Tuning a minibinder against a cyanobacterial DjlA domain protein

The starting design is a helical minibinder of 94 residues that rests mainly on its second and fourth helices. Its target is a co-chaperone DjlA N-terminal domain-containing protein from Cyanophyceae.

Target sequence: MREKLRLSLSEIAKEDVTQNEREAIIELMMMVMYSDKTLKLTEDEAIKEYASSIEWESPLSLEFYFAKVTPKIRTALSNDEKMHVFLKDINSRIETEVVKAQVLLVCNDLAMADAEFSAEEKDLLKNISQVFQIN

Starting design: SDEEEANDLSPAAIEKRKRNLRRVLRILRRFAKMVKTGEGAKELKMKLLDGPVMKLLTKVLKKATKFVEPDIADEAKEAKALLKLVAKKLKAVQ

Folding the sequences together gives this model.
Amino acid sequence: MREKLRLSLSEIAKEDVTQNEREAIIELMMMVMYSDKTLKLTEDEAIKEYASSIEWESPLSLEFYFAKVTPKIRTALSNDEKMHVFLKDINSRIETEVVKAQVLLVCNDLAMADAEFSAEEKDLLKNISQVFQIN
Amino acid sequence: SDEEEANDLSPAAIEKRKRNLRRVLRILRRFAKMVKTGEGAKELKMKLLDGPVMKLLTKVLKKATKFVEPDIADEAKEAKALLKLVAKKLKAVQ
């Protein structure tokens, strides 16, 4: 499971994405992690590993960025309308269709890191795929 | 606009299509390894949910291979073959 997650993350090379896309990817990964009420060490490790591998071009430190976006993500998870607004924003920030496919694969691996999909994670992943217009 | 994008012959558009082809090929090579076993095929089908990733990869591959430069011809042929192989294996999963 961890090996498959690492392989999925390696498909999103830092030179293939902009800083804006990197931020959108991290935010979506955090949403998937928080959508299951159970903390998963493997999911946390995967997000930190990806964040460490990217070329951080923002004046905000990575730690400060995580603290800044966490309330935004928790608000987005509070109801379906806010979740859709959040996902539409993510979709607009990821410019390349191949990157959207790679991101969806990473989100699936993140959700499965320790166990089978929860109902909450399954629903979230379906919403992500619909917003990405992956028909 | 997909048709307009696929018909763009500028050097930048050509290089973008080559990069996208190589990205799709890497993904399909990994999927092809997974579907060599029934267990791997079942796992991949679950990971792909109702097939949104395969649909998007198909779309990108069609755009990237409309005009195939000689230096990527083998890669384009492989990607098309792997897409068909993976799709066939996933359909065979119960």

The binder's helix 4 lies along a nonpolar patch formed by target Val98, Ala101, Leu104 and Leu105, while its helix 2 reaches the acidic target residues Glu11 and Asp16. All structures and outcomes here are computed, and none has been confirmed by experiment. Each round makes one or two swaps in the parent sequence, the best design so far.

1. What does Pro52Ala do in helix 4? Predicted affinity rises, and the swap is kept. Proline sits against target Leu104 and Ser129, which alanine only grazes. The contacts don't explain the gain, but alanine may suit the helical backbone better.

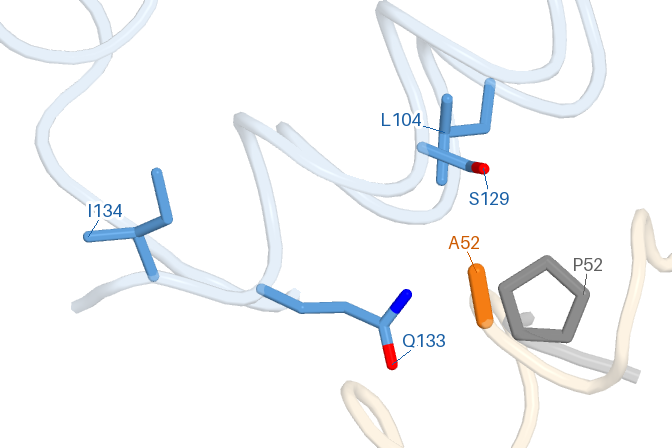
Pro52Ala, with the old side chain gray, the new one orange, and target Leu104, Ser129 and Gln133 blue. In every panel, a dashed line is a polar contact in that particular model; the text follows the consensus of the predictions, so the two can differ.

2. How does Arg30Ala + Lys59Phe fare? Predicted affinity falls sharply. In helix 2, Arg30 gives up its salt bridge to target Glu11. In helix 4, phenylalanine still touches target Glu97 but cannot replace lysine's salt bridge there or its hydrogen bond to the target's Asn135 backbone. Either swap could be responsible.

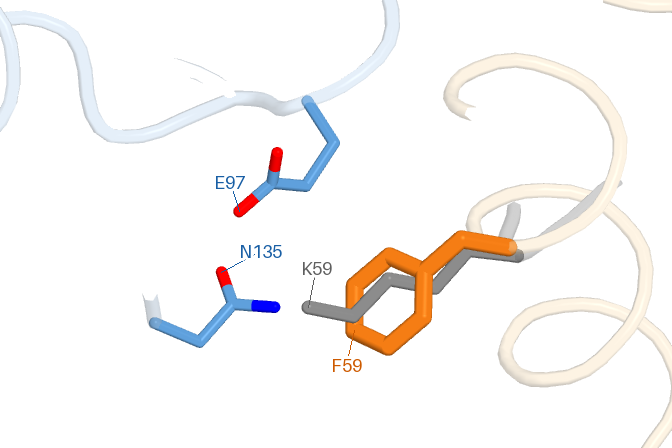
Lys59Phe beside target Glu97 and Asn135.

3. What about Arg23Ala + Lys55Asn? Predicted affinity rises, and both swaps join the parent sequence. Position 23 loses its salt bridge to target Asp16, but binder Arg26 now pairs with target Glu11 and Glu15. Asn55 hydrogen-bonds to target Gln133, which lysine only brushed. The two contributions cannot be separated.

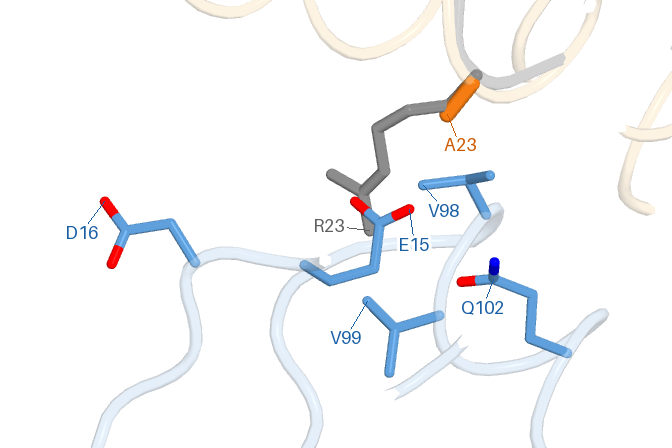
Arg23Ala near target Glu15, Asp16 and Val98.

4. What follows from Arg30Gln + Leu56Tyr? Predicted affinity falls a long way. Gln30 loses arginine's light touch on the target. Leu56 nestles among target Glu97, Lys100, Ala101 and Phe132, whereas tyrosine trades Lys100 and Phe132 for Ile134 and a hydrogen bond to the Glu97 backbone. The ring may be too bulky for leucine's niche.

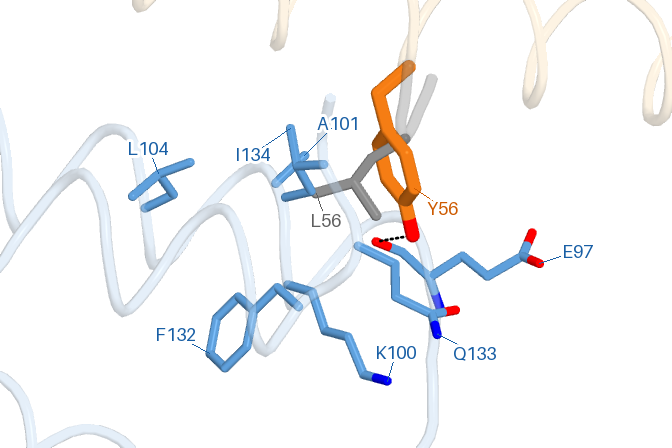
Leu56Tyr among target Glu97, Lys100, Ala101 and Phe132.

5. How does Arg30Tyr + Lys59Thr compare? Predicted affinity falls steeply. Tyr30 meets target Leu7 and Glu11 and hydrogen-bonds to Ser8, while Thr59 loses the bond to target Asn135. The binder also shifts on the target, so the new contacts may cost it fit elsewhere.

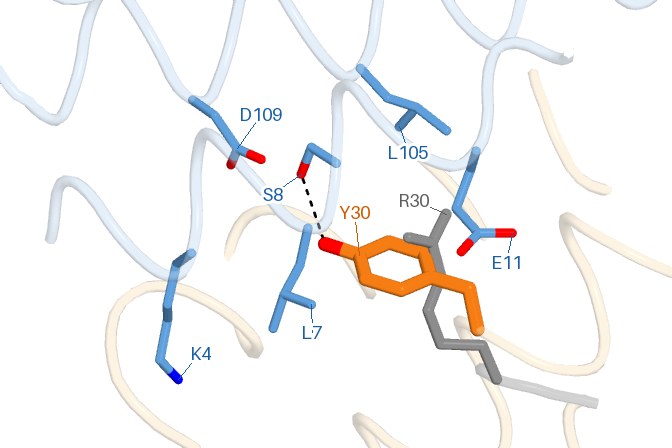
Arg30Tyr facing target Leu7, Ser8 and Glu11.

6. What happens with Leu56Tyr + Leu57Phe? There is a large fall in predicted affinity. Tyr56 again leaves target Lys100 and Phe132, and Phe57 only skims target Ala101, where leucine sat snugly. Aromatic rings seem to fit this stretch of helix 4 poorly.

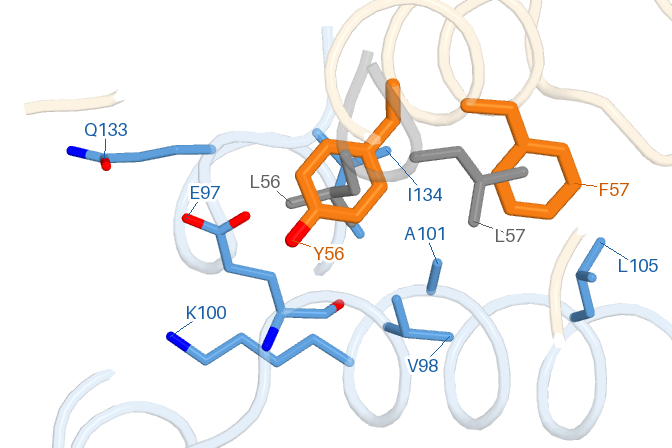
Leu56Tyr + Leu57Phe over target Glu97, Ala101 and Leu105.

7. And Leu56Met + Lys59Thr? Predicted affinity holds about level, so the parent sequence stays. Flexible, nonpolar methionine keeps leucine's contacts with target Lys100, Ala101 and Phe132. Thr59 again lets go of target Asn135, apparently at little cost, which points to Arg30Tyr as the likelier problem in round 5.

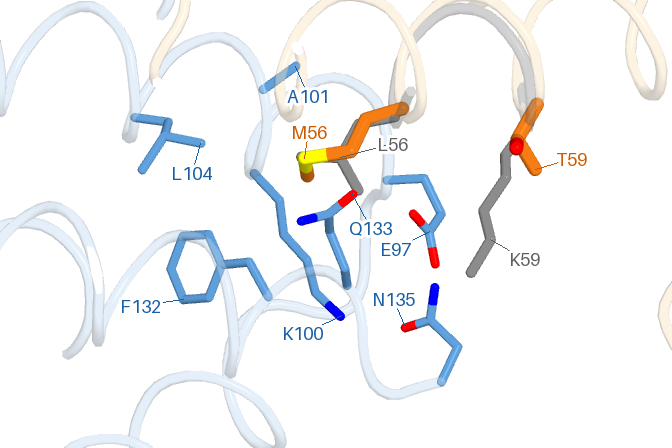
Leu56Met + Lys59Thr with target Lys100, Ala101, Phe132 and Asn135.

8. What comes of Arg30Met + Leu56Glu? Predicted affinity falls heavily. The binder's placement is too uncertain for its contacts to be read. Plausibly, glutamate is unwelcome in a largely nonpolar niche beside target Glu97, and methionine lacks the charge that complements target Glu11.

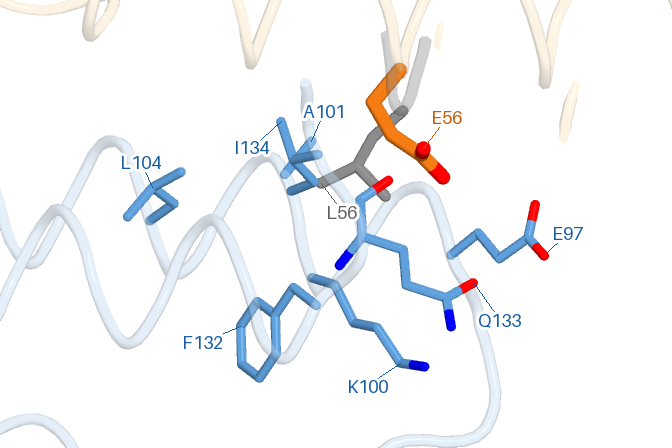
Leu56Glu with target Glu97, Lys100 and Phe132.

9. Does Glu43His + Leu49Met change anything? Predicted affinity is about the same, and neither swap is kept. In helix 3, His43 loses the salt bridge to target Lys4. In the following loop, Met49 keeps target Leu125 but exchanges Leu104 and Ser129 for Asn108. This region appears forgiving.

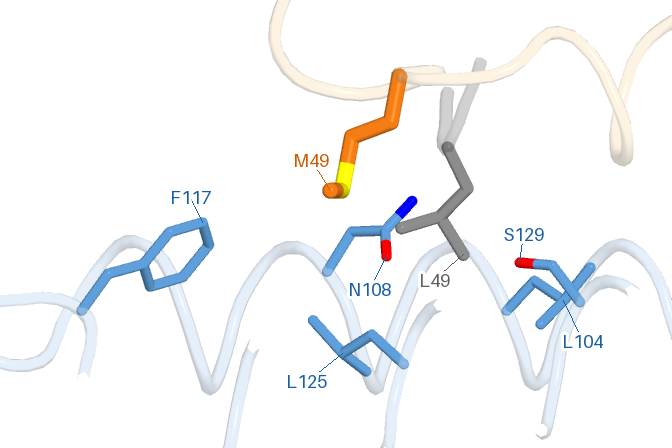
Leu49Met near target Leu104, Asn108 and Leu125.

10. What does Val53Leu do alone? Predicted affinity falls sharply. Valine rests on target Leu104 and Leu105, and leucine keeps both while adding Ala101. Yet helix 2 changes partners, with binder Arg26 losing its salt bridges to target Glu11 and Glu15. The longer side chain probably crowds a tight spot.

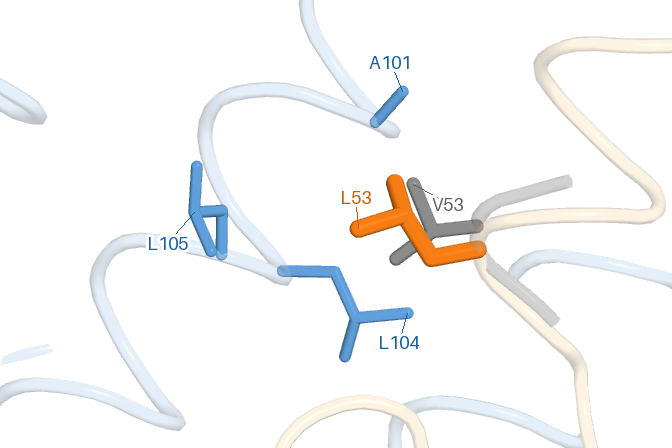
Val53Leu against target Ala101, Leu104 and Leu105.

11. Where does Ala52Met + Leu56Phe lead? Predicted affinity falls far below that of the parent sequence. Met52 leaves target Ser129 and Gln133 for Ile134. Phe56, like tyrosine, loses target Lys100 and Phe132, again suggesting an awkward ring, though methionine may share the blame.

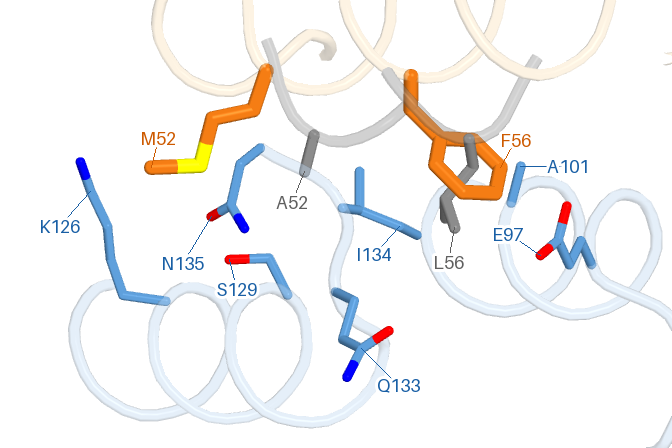
Ala52Met + Leu56Phe beside target Ala101, Ser129 and Ile134.

12. How about Arg26Lys + Leu49Ser? Predicted affinity hardly moves, and the parent sequence stands. Lys26 drops the salt bridges to target Glu11 and Glu15, and Ser49 makes no lasting contact. Binder Arg19 and Arg30 may compensate by pairing with target Asp16 and Glu11, respectively.

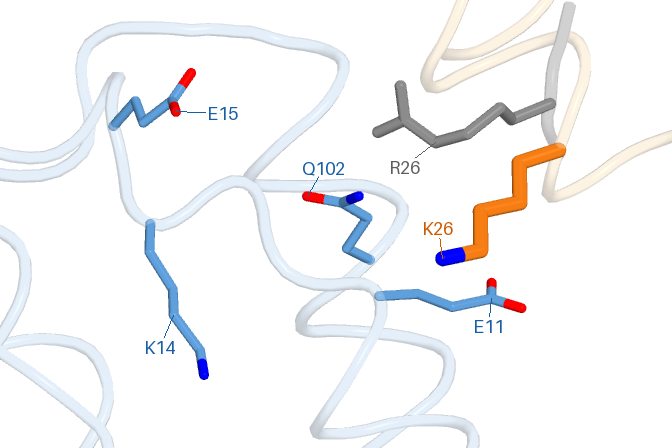
Arg26Lys facing target Glu11, Lys14 and Glu15.

13. What is the effect of Val24Ile + Gly38Pro? Predicted affinity falls. Ile24 presses more closely on target Val98, and position 38 has no lasting target contact before or after. Proline might strain helix 3, or isoleucine might crowd the interface, but the contacts don't settle it.

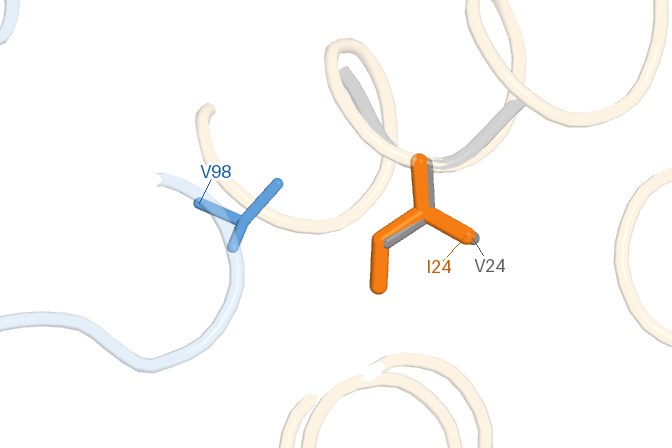
Val24Ile next to target Val98.

14. Does Leu49His matter? Predicted affinity is essentially unchanged, and the swap is set aside. Histidine gives up leucine's contacts with target Leu104, Leu125 and Ser129, so this loop residue seems to contribute little, however well seated it looks.

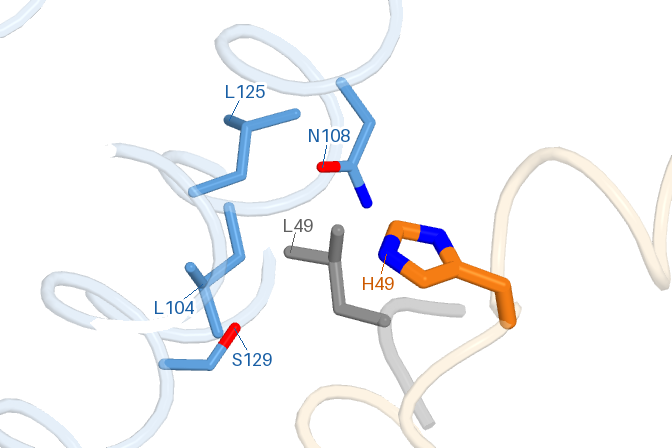
Leu49His near target Leu104, Leu125 and Ser129.

15. What does Val24Thr + Val60Ala bring? Predicted affinity rises, and both swaps are carried forward. Thr24 grazes target Val98 as valine did, and Ala60 still rests on target Glu97 and Val98. Binder Leu56 now reaches target Leu104, and binder Lys63 leans on target Glu97. The smaller alanine may let helix 4 settle closer, although neither swap is tested alone.

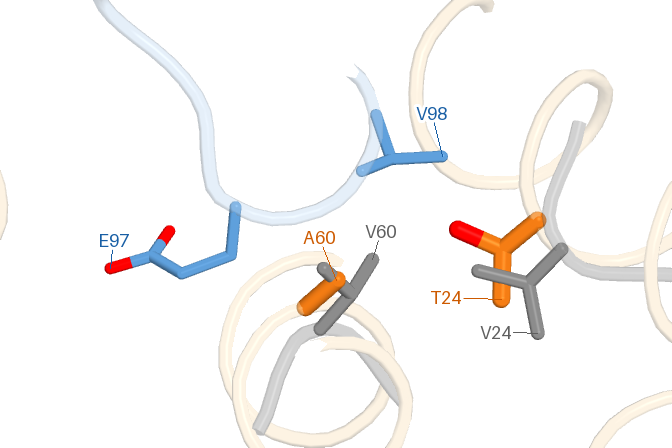
Val24Thr + Val60Ala around target Glu97 and Val98.

16. How does Ala52His + Leu56Gln turn out? Predicted affinity falls. His52 adds contact with target Gln133, while binder Asn55 loses its hydrogen bond there. Gln56 bonds to the backbone of target Phe132 but leaves Glu97 and Leu104, perhaps a poor trade for leucine's nonpolar fit.

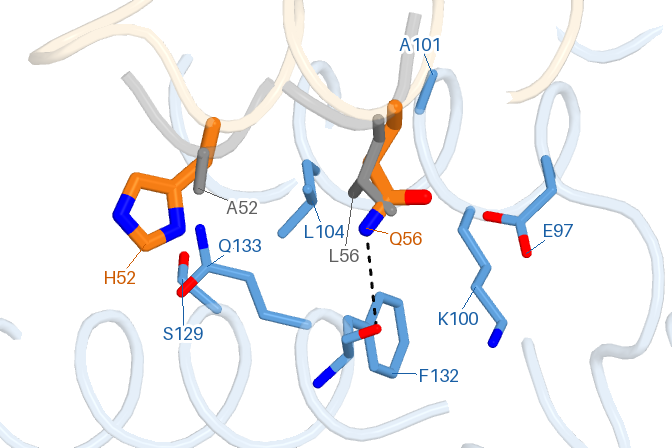
Ala52His + Leu56Gln among target Leu104, Phe132 and Gln133.

17. What results from Glu5Thr + Val53Lys? Predicted affinity falls steeply. In helix 1, Thr5 removes a negative charge near target Glu95, which should be harmless. Lys53 keeps valine's contacts with target Leu104 and Leu105, but a long, charged side chain on that greasy surface is the likelier cause.

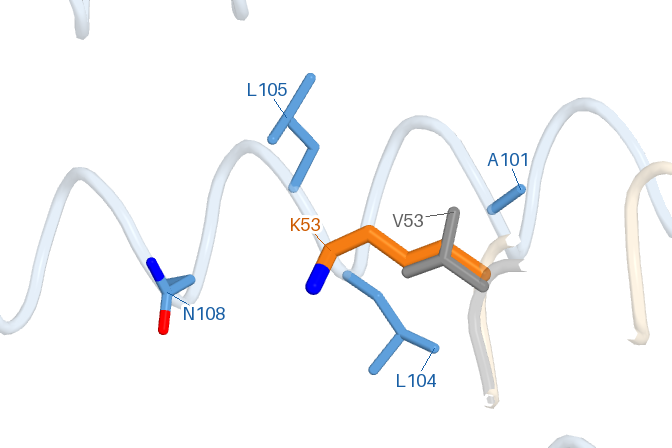
Val53Lys against target Leu104 and Leu105.

The best design comes from round 15 and carries Arg23Ala + Val24Thr + Pro52Ala + Lys55Asn + Val60Ala. Its predicted affinity is far above the starting design's, and its interface is modelled with confidence.

Final design: SDEEEANDLSPAAIEKRKRNLRATLRILRRFAKMVKTGEGAKELKMKLLDGAVMNLLTKALKKATKFVEPDIADEAKEAKALLKLVAKKLKAVQ

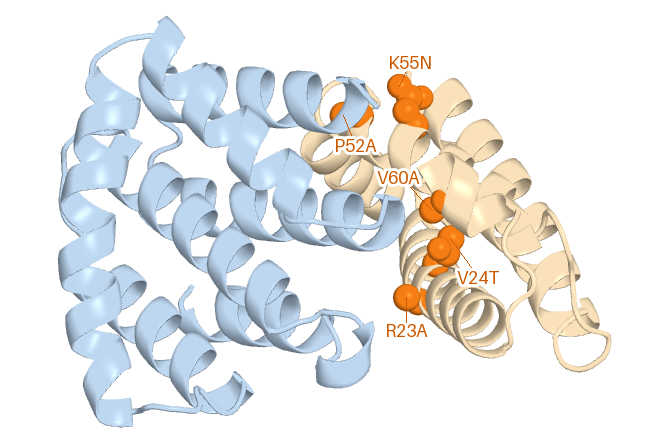
The final complex, with the target pale blue, the binder pale orange, and side chains that differ from the start as orange spheres.

The predictions favor a binder whose helix 4 fits closely over target Ala101, Leu104 and Leu105. That means compact valine at binder position 53 and leucine or methionine at 56. The best design flanks these with alanines at 52 and 60, plus Asn55 to hydrogen-bond with target Gln133.

Around that core, they favor positive charges facing the target's acids: binder Arg26 and Arg30 toward target Asp16 and Glu11, and binder Lys59 and Lys63 toward target Glu97. Arg30 looks most worth keeping, since every variant without it falls sharply in predicted affinity, though each carries a second swap. Binder positions 26, 43, 49 and 59 appear more tolerant. The changes to avoid are longer side chains at 53, aromatic or polar ones at 56, and possibly proline within the helices.